The target is the small ribosomal subunit protein uS8.

Target sequence: MVLTAGSVSSPKSHGKRFGELLWEPQRERLKVTHMTMTDPIADMLSRVRNASNAHHDVVSMPTSKLKANIAEILKQEGYIADYSVEGHELSLELKYNNRERSLSGLRRVSKPGLRVYAKSTELPQVLGGLGVAIISTSQGLLTDRQAQEKGVGGEVLAYVW

Starting binder sequence: GEGGDEPVSEEFKKIAREILNEMLEYEGGKPDFRALERILSKMKNKKLLAVAAEALRERIARERNPEDKRRLEELLRRVEEKLRQ

Predicted structure:
Amino acid sequence: MVLTAGSVSSPKSHGKRFGELLWEPQRERLKVTHMTMTDPIADMLSRVRNASNAHHDVVSMPTSKLKANIAEILKQEGYIADYSVEGHELSLELKYNNRERSLSGLRRVSKPGLRVYAKSTELPQVLGGLGVAIISTSQGLLTDRQAQEKGVGGEVLAYVW
Amino acid sequence: GEGGDEPVSEEFKKIAREILNEMLEYEGGKPDFRALERILSKMKNKKLLAVAAEALRERIARERNPEDKRRLEELLRRVEEKLRQ
């Protein structure tokens, strides 16, 4: 799939587009078995991780309710400075403290081929201090702490540290 | 219970180990000490602390940079201290 311009309004474009992933329809010579389009959350997390590792100020992607809700959690937990939605584009303002990333890493936990769930009683055990988990619950997206406080469990979407 | 003695499923121990390994083999294979210090300071569950101690011991055995090895050993000592509490 062709991504014609990762972020159109990216400030300080260095004139170098993302030369990372070779993406062509019907990739015979490069067999990537899972495309990010089938897991939009994994795509979001990869974009944020790559932008953070490159020390970019802003990362942009096509918006969705789920992605915006994830961005809200990242902002509330102090991992990003802000986010905004303009039209169809979600933009995250990345945060750095003394040149160090506020966001050290992200990992997609539950995947389409292998879902991971936690009951409300399991949440402290699962997360035991390893950053923040993002949980999809009947009450919406919650952090592990919020889900524990509300007594709900759900699907463990991602872990952030 | 409470206080970090709750059982942890093997599935979640594996997830925790994979995340710790990512922190230990950060960009260029160098440990992400800021992330490790932040996360391990918050870790209370003793089953997860045991996973962290094991991850640290294995990584220390492979570390060739003396300063990084010393920093990893310091982290391990703090984790082991929490395990004894």
């Amino acid at each position: 799939m062709v991504l014609t311009a990762g972020s159109v309004s990216s400030p300080k474009s260095h004139g170098k587009r993302f030369g990372e992933l070779l993406w062509e329809p019907q990739r015979e010579r490069l067999k990537v078995t899972h495309m990010t389009m089938t897991d939009p959350i994994a795509d979001m997390l990869s974009r944020v991780r790559n932008a953070s590792n490159a020390h970019h100020d802003v990362v942009s992607m096509p918006t969705s309710k789920l992605k915006a809700n994830i961005a809200e959690i990242l902002k509330q937990e102090g991992y990003i400075a802000d986010y905004s939605v303009e039209g169809h584009e979600l933009s995250l303002e990345l945060k750095y403290n003394n040149r160090e990333r506020s966001l050290s890493g992200l990992r997609r936990v539950s995947k389409p081929g292998l879902r991971v769930y936690a009951k409300s009683t399991e949440l402290p055990q699962v997360l035991g201090g390893l950053g923040v988990a993002i949980i999809s619950t009947s009450q919406g997206l919650l952090t592990d702490r919020q889900a524990q406080e509300k007594g709900v469990g759900g699907e463990v979407l991602a872990y952030v540290w | 219970g409470e206080g970090g003695d709750e059982p942890v499923s093997e599935e979640f121990k594996k997830i925790a180990r994979e995340i710790l390994n990512e922190m230990l083999e950060y960009e260029g294979g160098k440990p992400d000490f800021r992330a490790l210090e932040r996360i391990l300071s918050k870790m209370k569950n003793k089953k997860l602390l045991a996973v962290a101690a094991e991850a640290l011991r294995e990584r220390i055995a492979r570390e060739r940079n003396p300063e990084d090895k010393r920093r990893l050993e310091e982290l391990l000592r703090r984790v082991e201290e929490k395990l004894r509490q």

Every structure and every binding outcome described here is computed by a model, and none has been measured in an experiment.

The first candidate carries one mutation, Glu22Asp, in the binder's helix 1. It is a far better predicted binder than the starting design and becomes the current lead. In the starting design, Glu22 forms a salt bridge with the target's Arg107 and also lies against Trp161. Asp22 keeps the salt bridge but gives up the tryptophan. The binder shifts on the target, so that Phe12 gains contact with Pro124 and Gln125, and Ile19 with Leu127, while Glu6 loses its hold on Gln125. Aspartate has the same charge on a shorter side chain, which probably lets the helix settle differently without losing Arg107.

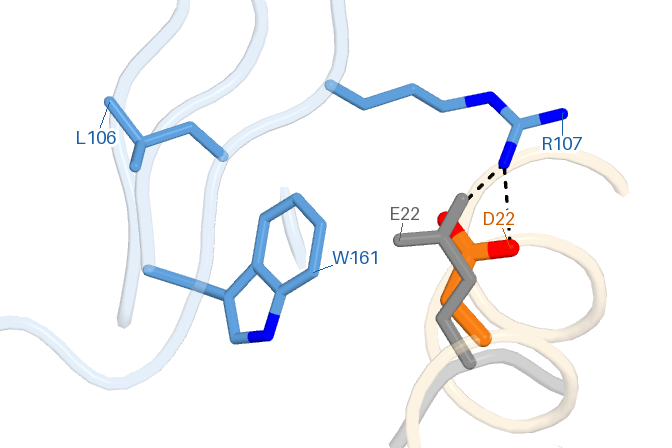
Glu22Asp, with the old side chain in gray, the new one in orange, and the target's Arg107, Trp161 and Leu106 in blue. In every panel, a dashed line is a polar contact in that particular model; the description keeps to bonds found in a majority of the models.

The next candidate combines Ala16Arg/Arg38Ala/Met43Ile. Predicted affinity decreases greatly, and the current lead stays. In the lead, Arg38 on helix 2 rests against the target's Arg101 and Ser102 and hydrogen-bonds to the backbone of Ser102 and to Ser104, while Ala16 and Met43 make only marginal contact. The model finds no reliable placement for the triple mutant, so its new contacts cannot be read. Alanine cannot make the hydrogen bonds of Arg38, which may contribute, but the three mutations are not separated.

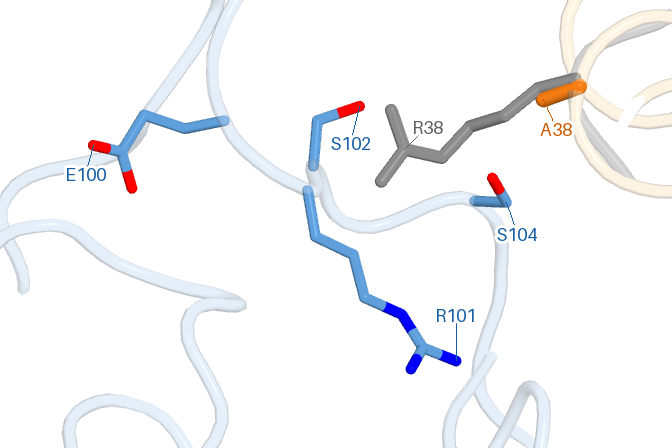
Arg38Ala, laid onto the earlier design's pose, near the target's Glu100, Arg101, Ser102 and Ser104.

Ile19Thr, in helix 1, is tested alone. The result is a far poorer predicted binder, and the lead is unchanged. Ile19 nestles among the target's Leu127, Tyr159 and Trp161; Thr19 keeps only Trp161. The binder also shifts, and Phe12 trades Pro124 and Gln125 for Ala118 and Val126. Threonine is more polar than isoleucine, so it is likely a weaker partner for this greasy, aromatic patch.

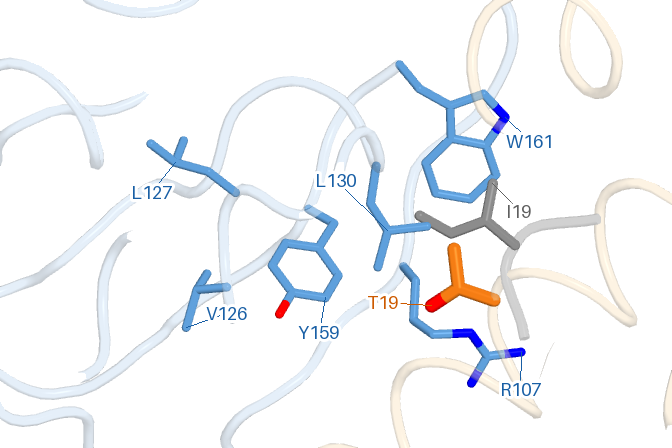
Ile19Thr beside the target's Leu127, Tyr159 and Trp161, with Arg107, Val126 and Leu130 also drawn.

Phe12Met/Ala16Lys changes two helix 1 positions. Predicted affinity drops far below that of the lead, which is kept. Phe12 had covered the target's Leu123, Pro124 and Gln125, whereas Met12 has no lasting contact. Lys16 does gain a side-chain hydrogen bond to the backbone of Gln125, where Ala16 had only grazed Leu127. That new bond apparently does not make up for the lost aromatic surface, although the pair cannot show which mutation does the harm.

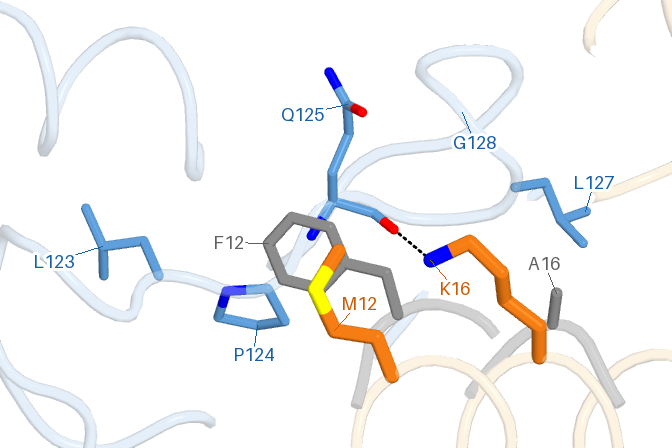
Phe12Met/Ala16Lys near the target's Leu123, Pro124, Gln125, Leu127 and Gly128.

Ile39Leu, in helix 2, swaps one greasy side chain for another of the same size. It is a poorer predicted binder, and the lead remains. Ile39 touches the target's Ser104, Leu127 and Trp161; Leu39 holds Leu127, reaches Leu130, and leaves the other two. The shifted pose even gains contacts elsewhere, from Met23 to Trp161 and from Arg34 to Glu100. Since size and greasiness barely change, the branching of the side chain seems to matter here.

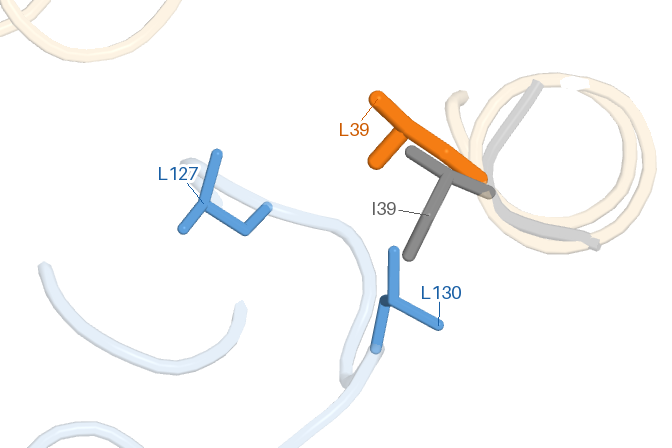
Ile39Leu, with the old binder laid onto the new pose, beside the target's Leu127 and Leu130.

Glu27Ala sits in the loop after helix 1. Predicted affinity decreases greatly, and the lead is not replaced. Glu27 itself only brushes the target's Asn50, and Ala27 has no steady contact, so the local change is small. More happens at a distance: Phe12 leaves Pro124 and Gln125 for Ala118 and Val126, and Arg38 loses its hydrogen bond to Ser104. The contacts do not explain why so modest a mutation should move the binder.

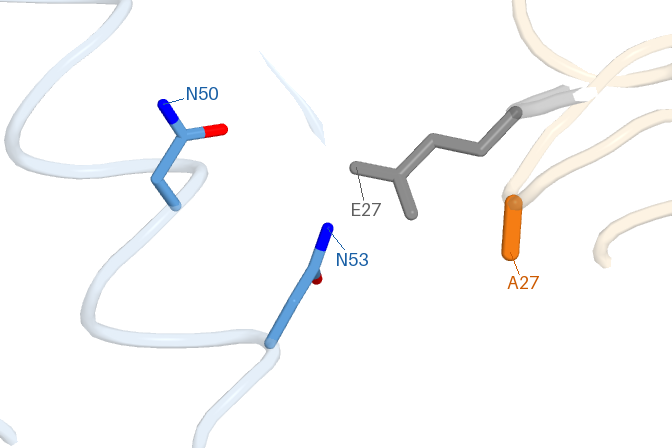
Glu27Ala near the target's Asn50 and Asn53.

Ala35Leu enlarges a small helix 2 residue. It is a far poorer predicted binder, and the lead stands. Ala35 lightly meets the target's Ser104. Leu35 finds more partners, Leu130 and Trp161, but the binder now takes up a different pose. The likeliest reading is that the larger side chain does not fit the original arrangement.

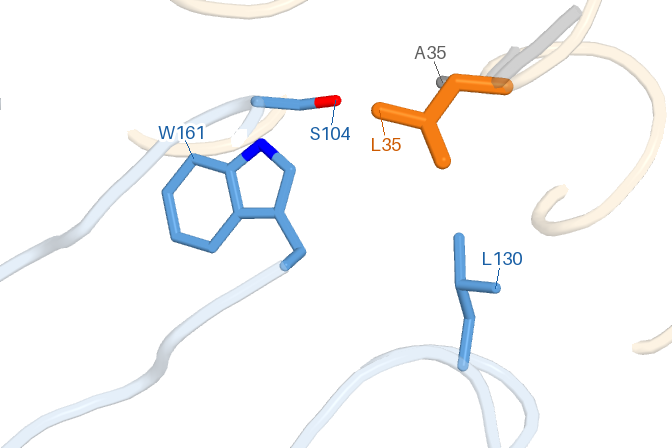
Ala35Leu, with the old binder laid onto the new pose, beside the target's Ser104, Leu130 and Trp161.

Phe12Leu/Tyr26Asp pairs a helix 1 mutation with one in the following loop. Predicted affinity falls far below the lead's, and the lead is retained. Phe12 gives up Leu123, Pro124 and Gln125, and Leu12 lies against the target's Ala118 and Glu122 instead. Tyr26, which had contacted Arg49 and Asn53 and hydrogen-bonded to Asn53, becomes an aspartate in a salt bridge with Arg101. The pose is a different one, and the pair leaves open which mutation is responsible.

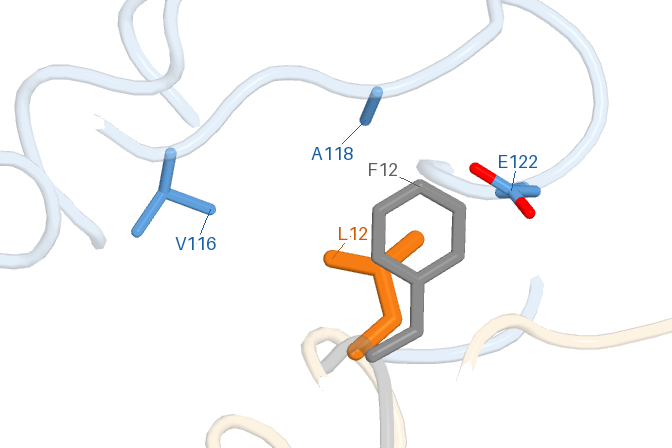
Phe12Leu, with the old binder laid onto the new pose, near the target's Val116, Ala118 and Glu122.

Glu18Asp/Tyr26Asp/Arg34Gln brings the same loop mutation back in other company. This candidate is a better predicted binder and becomes the current lead. Asp26 replaces the tyrosine's contacts with a salt bridge to the target's Arg49, a natural pairing of opposite charges. Position 18 stays at the edge of Arg107, and position 34 moves from a faint contact with Leu103 to an equally faint one with His55. The salt bridge is the clearest gain, though the three mutations are not tested apart.

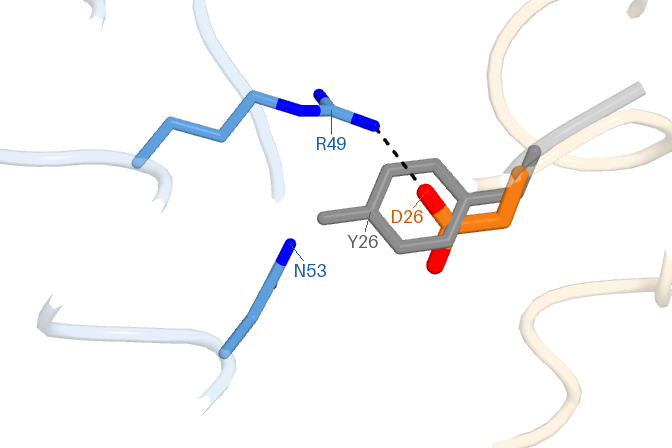
Tyr26Asp beside the target's Arg49 and Asn53.

Glu27Met/Arg38Glu is built on this new lead. It is a far poorer predicted binder, and the lead holds. Met27 settles against the target's Asn53, which Glu27 had only approached. Arg38 loses its hydrogen bonds to Ser104 and the backbone of Ser102, and Glu38 lies against Leu130 in a different pose. A charged glutamate is probably a poor match for a greasy leucine, but either mutation could be at fault.

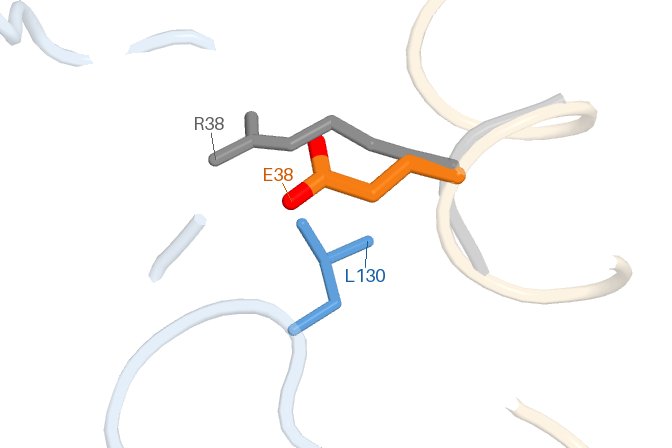
Arg38Glu, with the old binder laid onto the new pose, beside the target's Leu130.

Phe12Tyr/Met43Arg keeps an aromatic ring at position 12. Predicted affinity still decreases greatly, and the lead is unchanged. Tyr12 hydrogen-bonds to the backbone of the target's Glu122 and Leu123 but leaves Pro124 and Gln125. Arg43, in the loop after helix 2, makes only slight contact, as Met43 did. In the shifted pose, Asp26 loses its salt bridge with Arg49, and Arg38 its hydrogen bond to the backbone of Ser102. These losses may outweigh the new bonds; the two mutations remain unseparated.

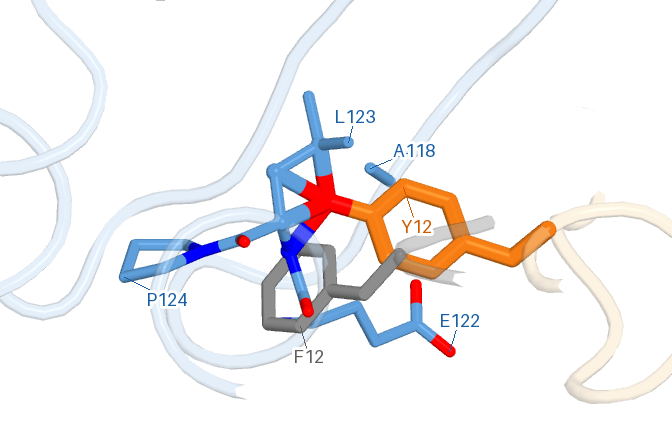
Phe12Tyr, with the old binder laid onto the new pose, near the target's Ala118, Glu122, Leu123 and Pro124.

Ala35Thr is a smaller enlargement at position 35, made alone. The candidate is a far poorer predicted binder, and the lead stays. Ala35 sits against the target's Ser104, while Thr35 only skims Ser104 and Trp161. The binder shifts, Phe12 leaves Leu123 and Gln125, and Asp26 loses Arg49. As with leucine, the added bulk probably disturbs a close approach.

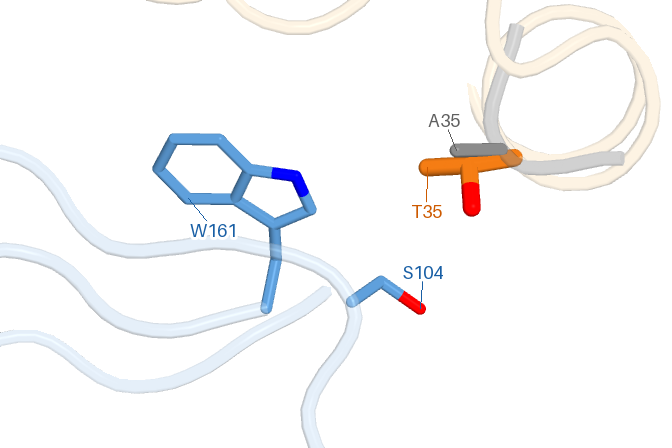
Ala35Thr, with the old binder laid onto the new pose, beside the target's Ser104 and Trp161.

Phe12Asn/Gln34Glu places a polar residue at position 12 and a negative charge at position 34. Predicted affinity increases, and this candidate becomes the current lead. Asn12 gives up Leu123 and Pro124 but keeps Gln125, adding a side-chain hydrogen bond to its backbone. Glu34 replaces a faint contact with a salt bridge to the target's Arg101 and a hydrogen bond to that residue's backbone. The opposite charges at Arg101 plausibly help, but the gain belongs to the pair.

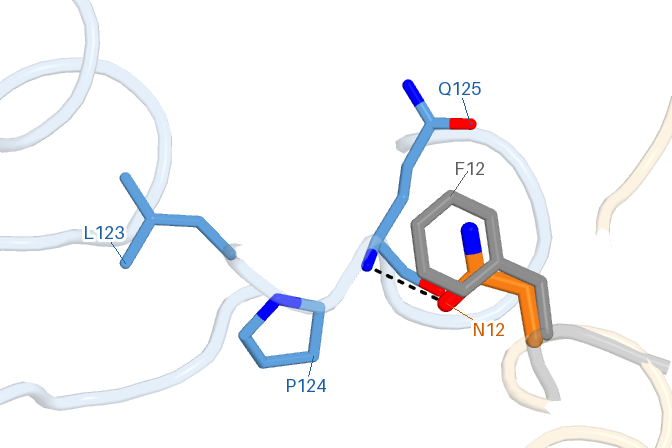
Phe12Asn near the target's Leu123, Pro124 and Gln125.

Ala16Pro/Asp22Asn alters two helix 1 positions. It is a far poorer predicted binder, and the lead is kept. Pro16 grazes Leu127 just as Ala16 did. Asn22 has no steady contact, Asn12 lets go of Gln125, and Asp18 of Arg107. Uncharged asparagine cannot keep the salt bridge to Arg107, a likely part of the loss, although proline within a helix could also be harmful.

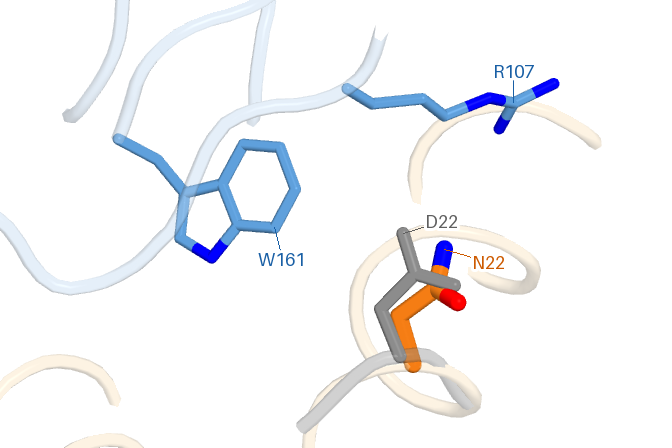
Asp22Asn beside the target's Arg107 and Trp161.

Ile15Val trims a greasy helix 1 side chain. Predicted affinity is essentially unchanged, so the lead is not replaced. Ile15 touches the target's Pro124 and Tyr159; Val15 keeps only Tyr159. The two residues are similar in shape and greasiness, which probably explains the tolerance.

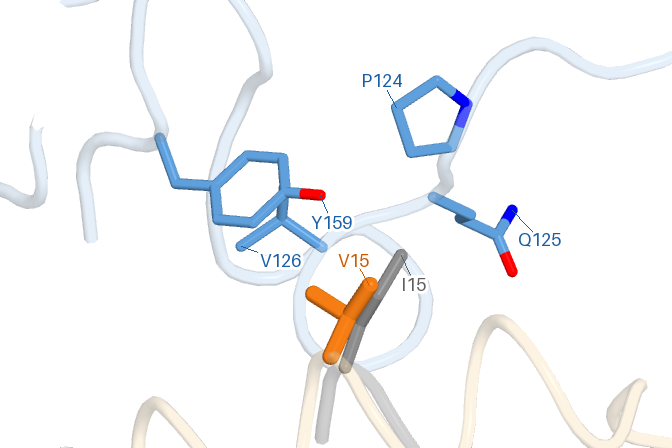
Ile15Val near the target's Pro124 and Tyr159, with Gln125 and Val126 also drawn.

The best design overall is therefore the lead created by Phe12Asn/Gln34Glu, a far better predicted binder than the starting design.

Final binder sequence: GEGGDEPVSEENKKIARDILNDMLEDEGGKPDFEALERILSKMKNKKLLAVAAEALRERIARERNPEDKRRLEELLRRVEEKLRQ

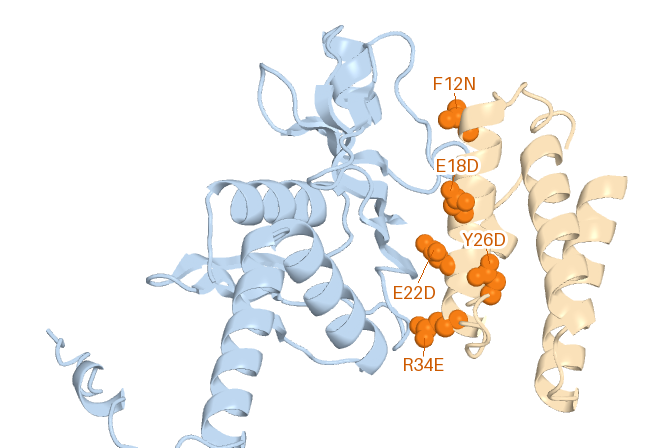
The whole final complex, with the target in pale blue, the binder in pale orange, and the side chains that differ from the starting design as orange spheres.

The predictions favor a binder that joins a greasy center to well-placed charges. At the center, Ile19 and Ile39 cover the target's Leu127 and Trp161; threonine at 19 and even leucine at 39 are predicted to be poorer. Position 15 needs a branched greasy residue, either isoleucine or valine. Position 35 favors small alanine, since both larger residues tried there alone fare far worse.

Around this center, the target's arginines call for negative charge. Asp22 pairs with Arg107, while Asp32 and Glu34 pair with Arg101. Arg38 should stay, as its side chain hydrogen-bonds to the target's backbone, though both of its replacements were tested alongside other mutations. Position 12 suits asparagine, which bonds to the backbone of Gln125. Phenylalanine also served earlier leads, whereas methionine, leucine and tyrosine appeared only in far poorer candidates, always with a partner mutation.

The predictions advise against bulk at position 35, loss of charge at 22, and polar residues in the greasy center. They also favor keeping Glu27, for reasons its few contacts do not reveal, and leaving Ala16 alone, though its replacements were never tested singly.